Interviewer: The site on this bacterial target, UPF0102 protein ENI12_03475, mixes hydrophobic side chains, acidic groups and a proline-rich loop. How does a nanobody cover the greasy parts while satisfying the polar ones?

The target sequence is: MKILGDRGEDAAVRFLKKKGCQIVKRNWRSQAGEVDIIAQDGETLVFVEVKSRGSGSYVSAAESVDARKQKRITRAALIYISSLKDPEGPPLVRFDVICVSGGLKPKVEEHIADAFAMDG

The starting nanobody is: QVQLVESGGGLVRTGGSLRLSCAASGSKAKNLHIKWYRQAPGLQREWIATIFGLGKFLYASSVEGRFTGSRENEETVYLYLNNLEPEDTAVYYCEVVDRKEKVAYWGQGTQVTVSS

Designer: It begins with Trp47, Thr50, Phe52 and Leu58 around the target's Pro90, His33 and Val97 against the target's Leu92, and Arg99 paired with the target's Asp114. Numbering is sequential along each chain, without an antibody scheme. Every structure and outcome here is a computed prediction, untested by experiment.

Interviewer: Do aspartate in place of Gly55 and threonine in place of Val97 leave the target bound more firmly?

Designer: Yes, more firmly, by prediction, so both stay. Threonine, shaped much like valine, keeps the contact with the target's Leu92. Asp55 only grazes the target's Gly120, while the binder's Lys100 gains a salt bridge to Asp114. Neither mutation can be credited alone.

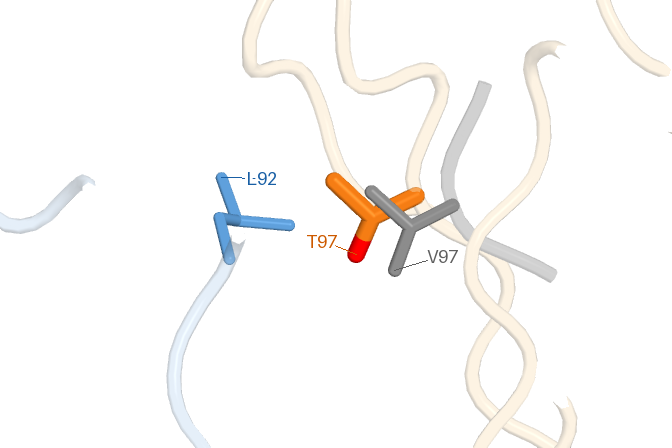
Threonine in place of Val97 beside Leu92, with the old side chain gray, the new one orange and target residues blue. In every panel, a dashed line is a polar contact in that particular model; the text counts only contacts that most of the models share.

Interviewer: Do isoleucine in place of Lys30, lysine in place of His33 and methionine in place of Arg99 weaken or strengthen the grip?

Designer: They greatly weaken the predicted grip. No reliable binding position emerges. Methionine cannot reproduce arginine's salt bridge to the target's Asp114, and lysine may sit poorly by the target's hydrophobic Leu92.

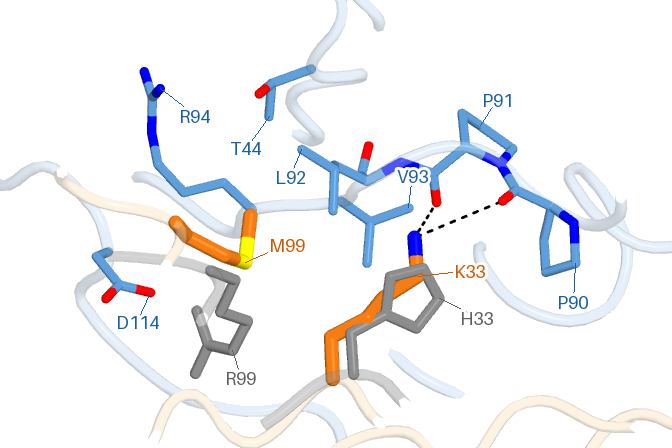
Lysine in place of His33 and methionine in place of Arg99, near the target's Leu92 and Asp114.

Interviewer: With serine in place of His33 and arginine in place of Phe52, is binding better or worse?

Designer: Far worse in the prediction, with the placement uncertain. Phe52 lies against the target's Leu78, Ile81, Pro90, Val93 and Met118. Putting a charge into that nonpolar patch is plausibly costly, though shrinking residue 33 could also matter.

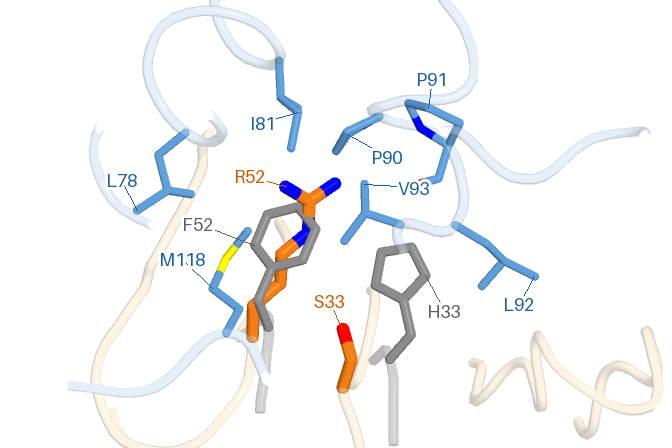
Arginine in place of Phe52 and serine in place of His33, laid onto the earlier pose near the target's Pro90, Leu92 and Met118.

Interviewer: What are threonine in place of Leu58 and phenylalanine in place of Thr97 likely to do?

Designer: Likely diminish binding sharply; the model finds no convincing arrangement. Threonine offers the target's Pro90 less hydrophobic surface, and phenylalanine may crowd the target's Leu92.

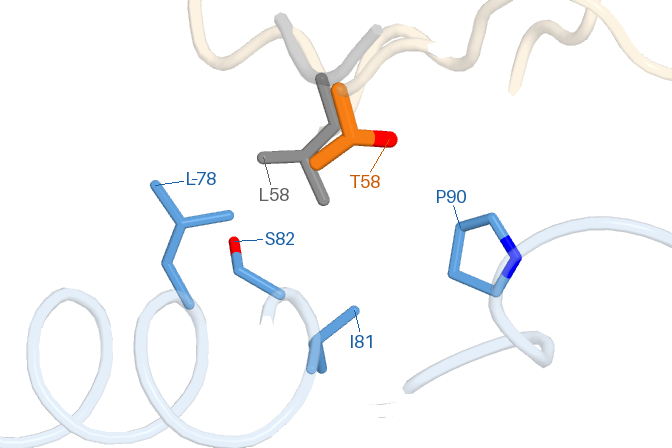
Threonine in place of Leu58, near the target's Leu78, Ile81, Ser82 and Pro90.

Interviewer: Is the target held more firmly with isoleucine in place of His33, histidine in place of Leu54 and asparagine in place of Arg99?

Designer: No, less firmly, by prediction, and the pose is doubtful. Leu54 has no stable contact to lose here, so suspicion falls on the other two, which meet the target's Leu92 and Asp114.

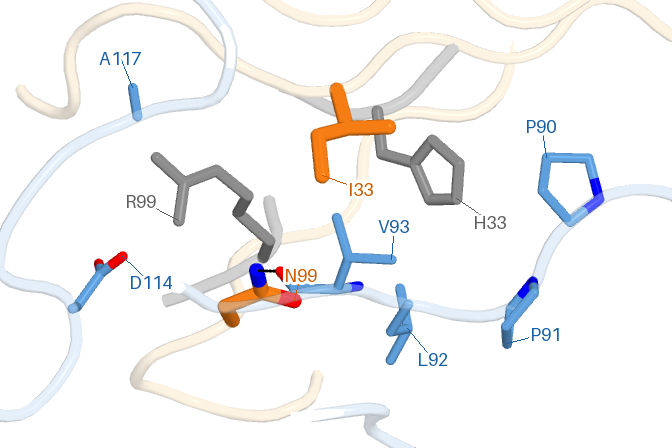
Asparagine in place of Arg99 and isoleucine in place of His33, near the target's Leu92 and Asp114.

Interviewer: Does glutamine in place of His33, by itself, weaken or strengthen the grip?

Designer: It strengthens the modelled grip and is carried forward. Like histidine, glutamine rests against the target's Leu92, but it adds a hydrogen bond to the backbone of the target's Pro91. A flexible, neutral amide seems suited to exposed backbone beside a greasy side chain.

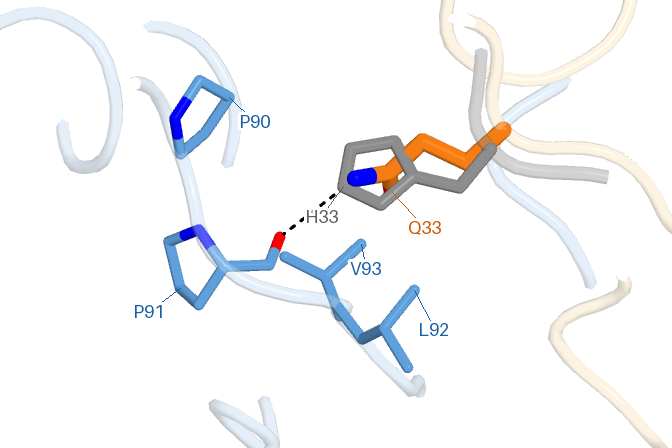
Glutamine in place of His33, beside the target's Pro91 and Leu92.

Interviewer: Is binding better or worse with asparagine in place of Gly53, glycine in place of Leu58 and isoleucine in place of Thr97?

Designer: Much worse, as computed, with no trustworthy pose. Glycine removes the side chain covering the target's Ser82 and Pro90. That is a plausible cause, although added bulk at binder positions 53 and 97 may contribute.

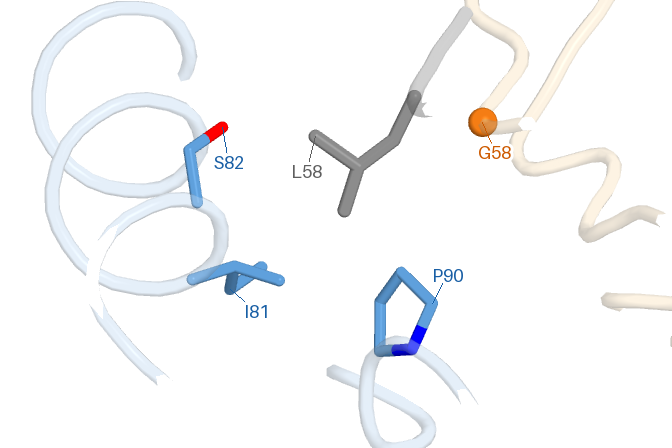
Glycine in place of Leu58, near the target's Ile81, Ser82 and Pro90.

Interviewer: What should tyrosine in place of Lys30 and methionine in place of Leu58 do?

Designer: Likely nothing, so the best design so far stands. Methionine preserves leucine's contacts with the target's Ser82 and Pro90 and also reaches Ile81, suggesting that another flexible hydrophobic residue can serve. Binder position 30 contributes little contact either way.

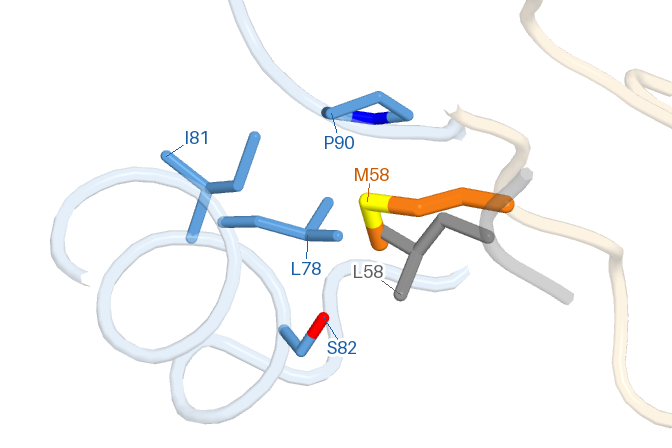
Methionine in place of Leu58, near the target's Ile81, Ser82 and Pro90.

Interviewer: Do glutamine in place of Gly53 and phenylalanine in place of Leu54 give a firmer hold?

Designer: No, a far looser one is predicted. Both new residues lean on the target's Asp119, but the binder's Gln33 loses Leu92, its Phe52 loses Ile81 and its Lys100 loses Asp114. Extra bulk in CDR2 may shift the whole interface.

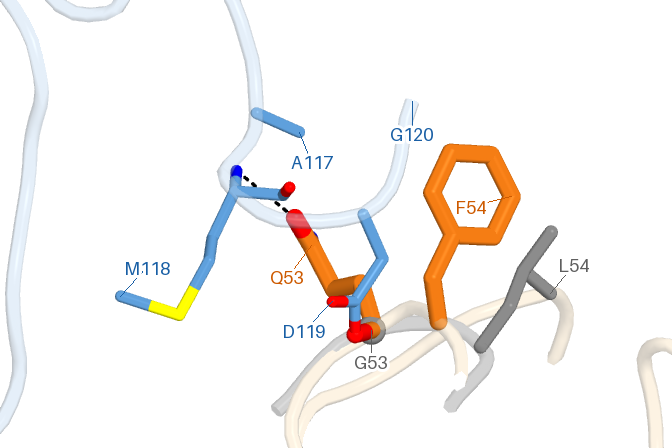
Phenylalanine in place of Leu54 and glutamine in place of Gly53, near the target's Met118 and Asp119.

Interviewer: Do serine in place of Gly53 and aspartate in place of Arg99 weaken or strengthen the grip?

Designer: They weaken it in the model. Ser53 gains a hydrogen bond to the backbone of the target's Met118, and Asp99 one to the target's Thr44. However, residue 99 loses its salt bridge and now shares the charge of its former partner, Asp114, which may offset those gains.

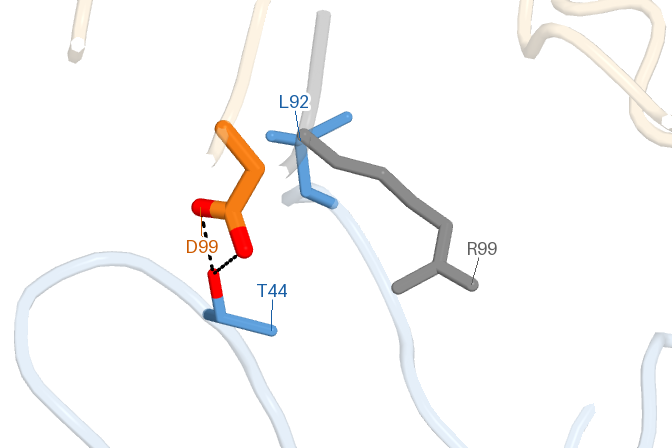
Aspartate in place of Arg99 near the target's Thr44 and Leu92, with the old binder laid onto the new pose.

Interviewer: Better or worse with asparagine in place of Lys100 and histidine in place of Lys102?

Designer: Predicted binding is worse. Residue 100 trades its salt bridge with the target's Asp114 for a glancing contact, and residue 102 loses its faint contacts with the target's Thr44 and Leu92. Reduced positive charge might matter, but the mutations are not separated.

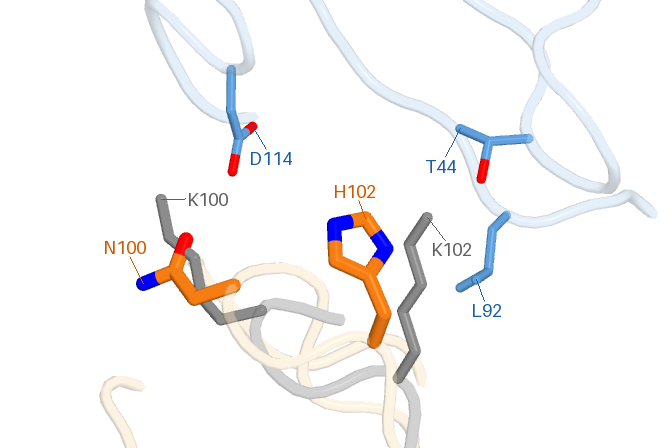
Asparagine in place of Lys100 and histidine in place of Lys102, near the target's Thr44, Leu92 and Asp114.

Interviewer: What are lysine in place of Gln33 and methionine in place of Thr50 likely to do?

Designer: Likely diminish binding severely, leaving no dependable pose. Lysine replaces the amide bonded to the target's Pro91 backbone with a charge, and methionine may be too long for threonine's spot against the target's Pro90.

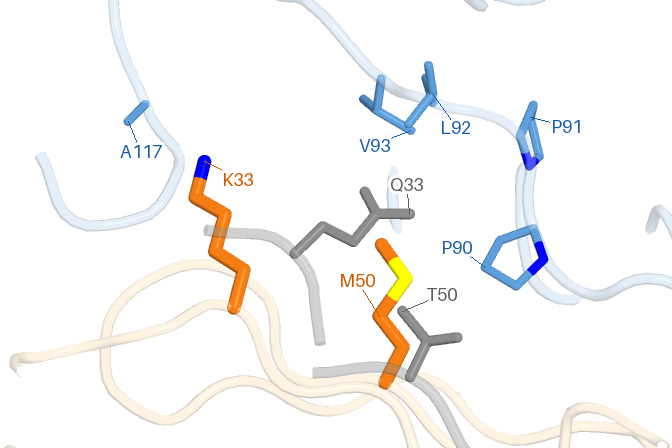
Lysine in place of Gln33 and methionine in place of Thr50, near the target's Pro90, Pro91 and Leu92.

Interviewer: Is the target bound more firmly with glycine in place of Lys56, serine in place of Asp98 and leucine in place of Lys100?

Designer: Yes, the prediction is firmer, and all three stay. Residue 56 largely withdraws from the target's Leu78 and Met118, Ser98 makes no lasting contact, and residue 100 gives up its salt bridge, so their own contacts don't explain the gain. It may be indirect: the binder's Gln33 adds a hydrogen bond to the target's Val93 backbone, and its Arg99 settles against Leu92.

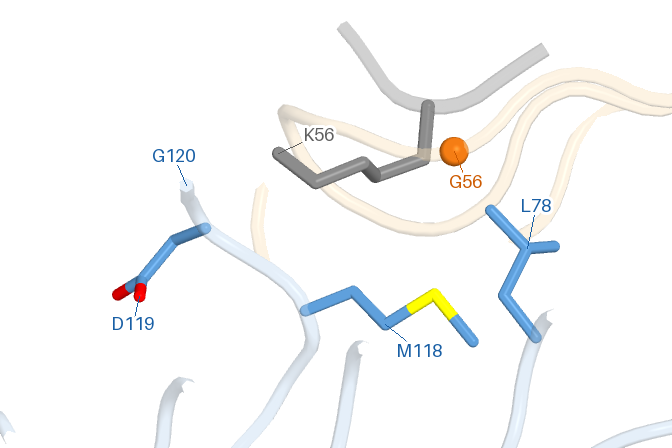
Glycine in place of Lys56, near the target's Leu78 and Met118.

Interviewer: Do glycine in place of Leu54 and valine in place of Phe57 weaken or strengthen the grip?

Designer: They strengthen the computed grip and join the best design so far. Residue 54 keeps its backbone hydrogen bond with the target's Met118 but stops leaning on Asp119, while residue 57 still only brushes the target's Leu78. The binder's Asn31 gains a hydrogen bond to the target's Asp114 and contact with Ala117. Perhaps a trimmer CDR2 lets CDR1 settle closer.

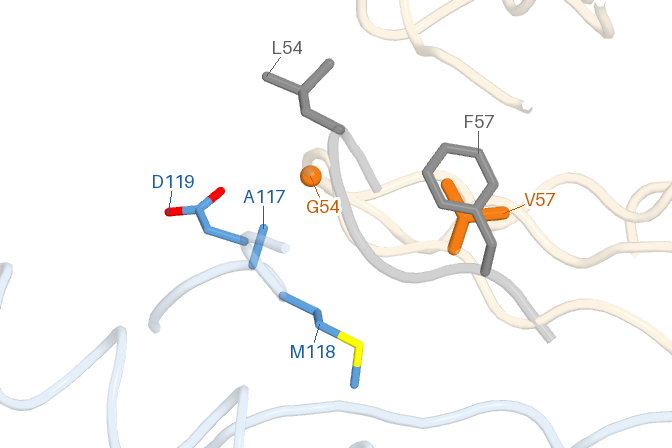
Glycine in place of Leu54 and valine in place of Phe57, with the target's Ala117, Met118 and Asp119.

Interviewer: Is binding better or worse with valine in place of Arg99?

Designer: Neither; predicted binding looks about equal, and arginine stays. Valine gives up the target's Leu92 and the Asp114 salt bridge, contacting the target's Arg94 instead, while the binder's Leu100 meets Asp114. In this design, the salt bridge appears replaceable.

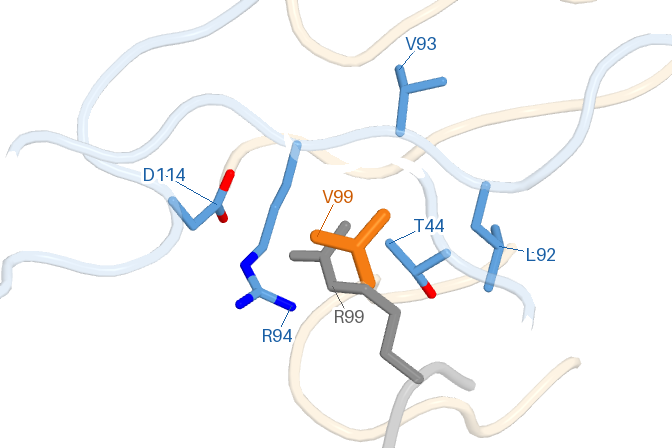
Valine in place of Arg99, near the target's Leu92, Arg94 and Asp114.

Interviewer: What should serine in place of Asn31 and tyrosine in place of Leu58 do?

Designer: Likely diminish binding. Tyrosine keeps leucine's contacts and adds hydrogen bonds to the target's Ser82 and Leu78 backbone. But serine loses the bond to the target's Asp114, and the binder's Lys35 and Asp55 lose theirs to the backbone at Pro90 and Met118.

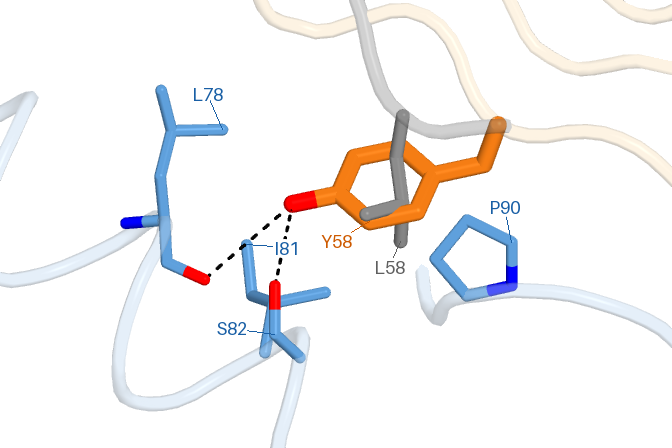
Tyrosine in place of Leu58, near the target's Leu78, Ile81, Ser82 and Pro90.

Interviewer: Do tyrosine in place of Leu58 and glycine in place of Lys102 hold the target more firmly?

Designer: No, much less firmly, by prediction. Tyrosine again bonds to the target's Leu78 backbone, and residue 102 has little contact before or after. The binder's Asn31, though unchanged, loses Asp114 and Ala117, and its Asp55 again loses Met118. The larger ring may displace the binder, although neither round isolates it.

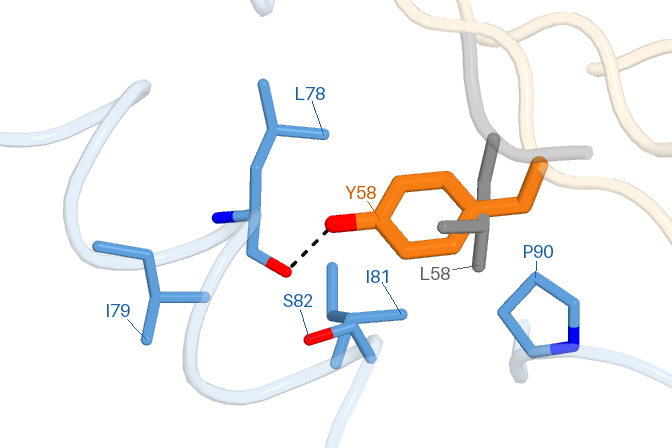
Tyrosine in place of Leu58, with the target's Leu78, Ile79, Ile81, Ser82 and Pro90.

Interviewer: Which design comes out best overall?

Designer: The one carrying Gln33, Gly54, Asp55, Gly56, Val57, Thr97, Ser98 and Leu100. It is predicted to bind far better than the start, with moderate confidence in its interface.

Its sequence is: QVQLVESGGGLVRTGGSLRLSCAASGSKAKNLQIKWYRQAPGLQREWIATIFGGDGVLYASSVEGRFTGSRENEETVYLYLNNLEPEDTAVYYCEVTSRLEKVAYWGQGTQVTVSS

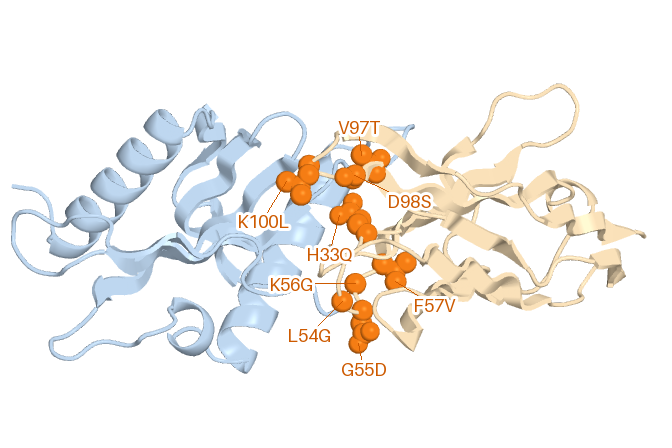
The whole final complex, with the target pale blue, the binder pale orange and side chains that differ from the start as orange spheres.

Interviewer: So what does this target want from a binder?

Designer: The predictions favor hydrophobic cover around the target's Pro90, from the binder's Trp47, compact Thr50, aromatic Phe52 and leucine or methionine at 58, with small Thr97 against the target's Leu92. They also favor hydrogen bonds to target backbone: Gln33 to Pro91 and Val93, Lys35 to Pro90, and Gly54 and Asp55 to Met118. The binder's Asn31 and Arg99 engage the target's Asp114, though valine serves about equally at 99.

They favor a slim CDR2, with glycine at 53, 54 and 56. They argue against positive charge at binder positions 33 and 52, bulk at 50 and 97, and either a small residue or tyrosine at 58. Those cautions come from combined mutations, so glutamine at 33 remains the clearest single predicted gain.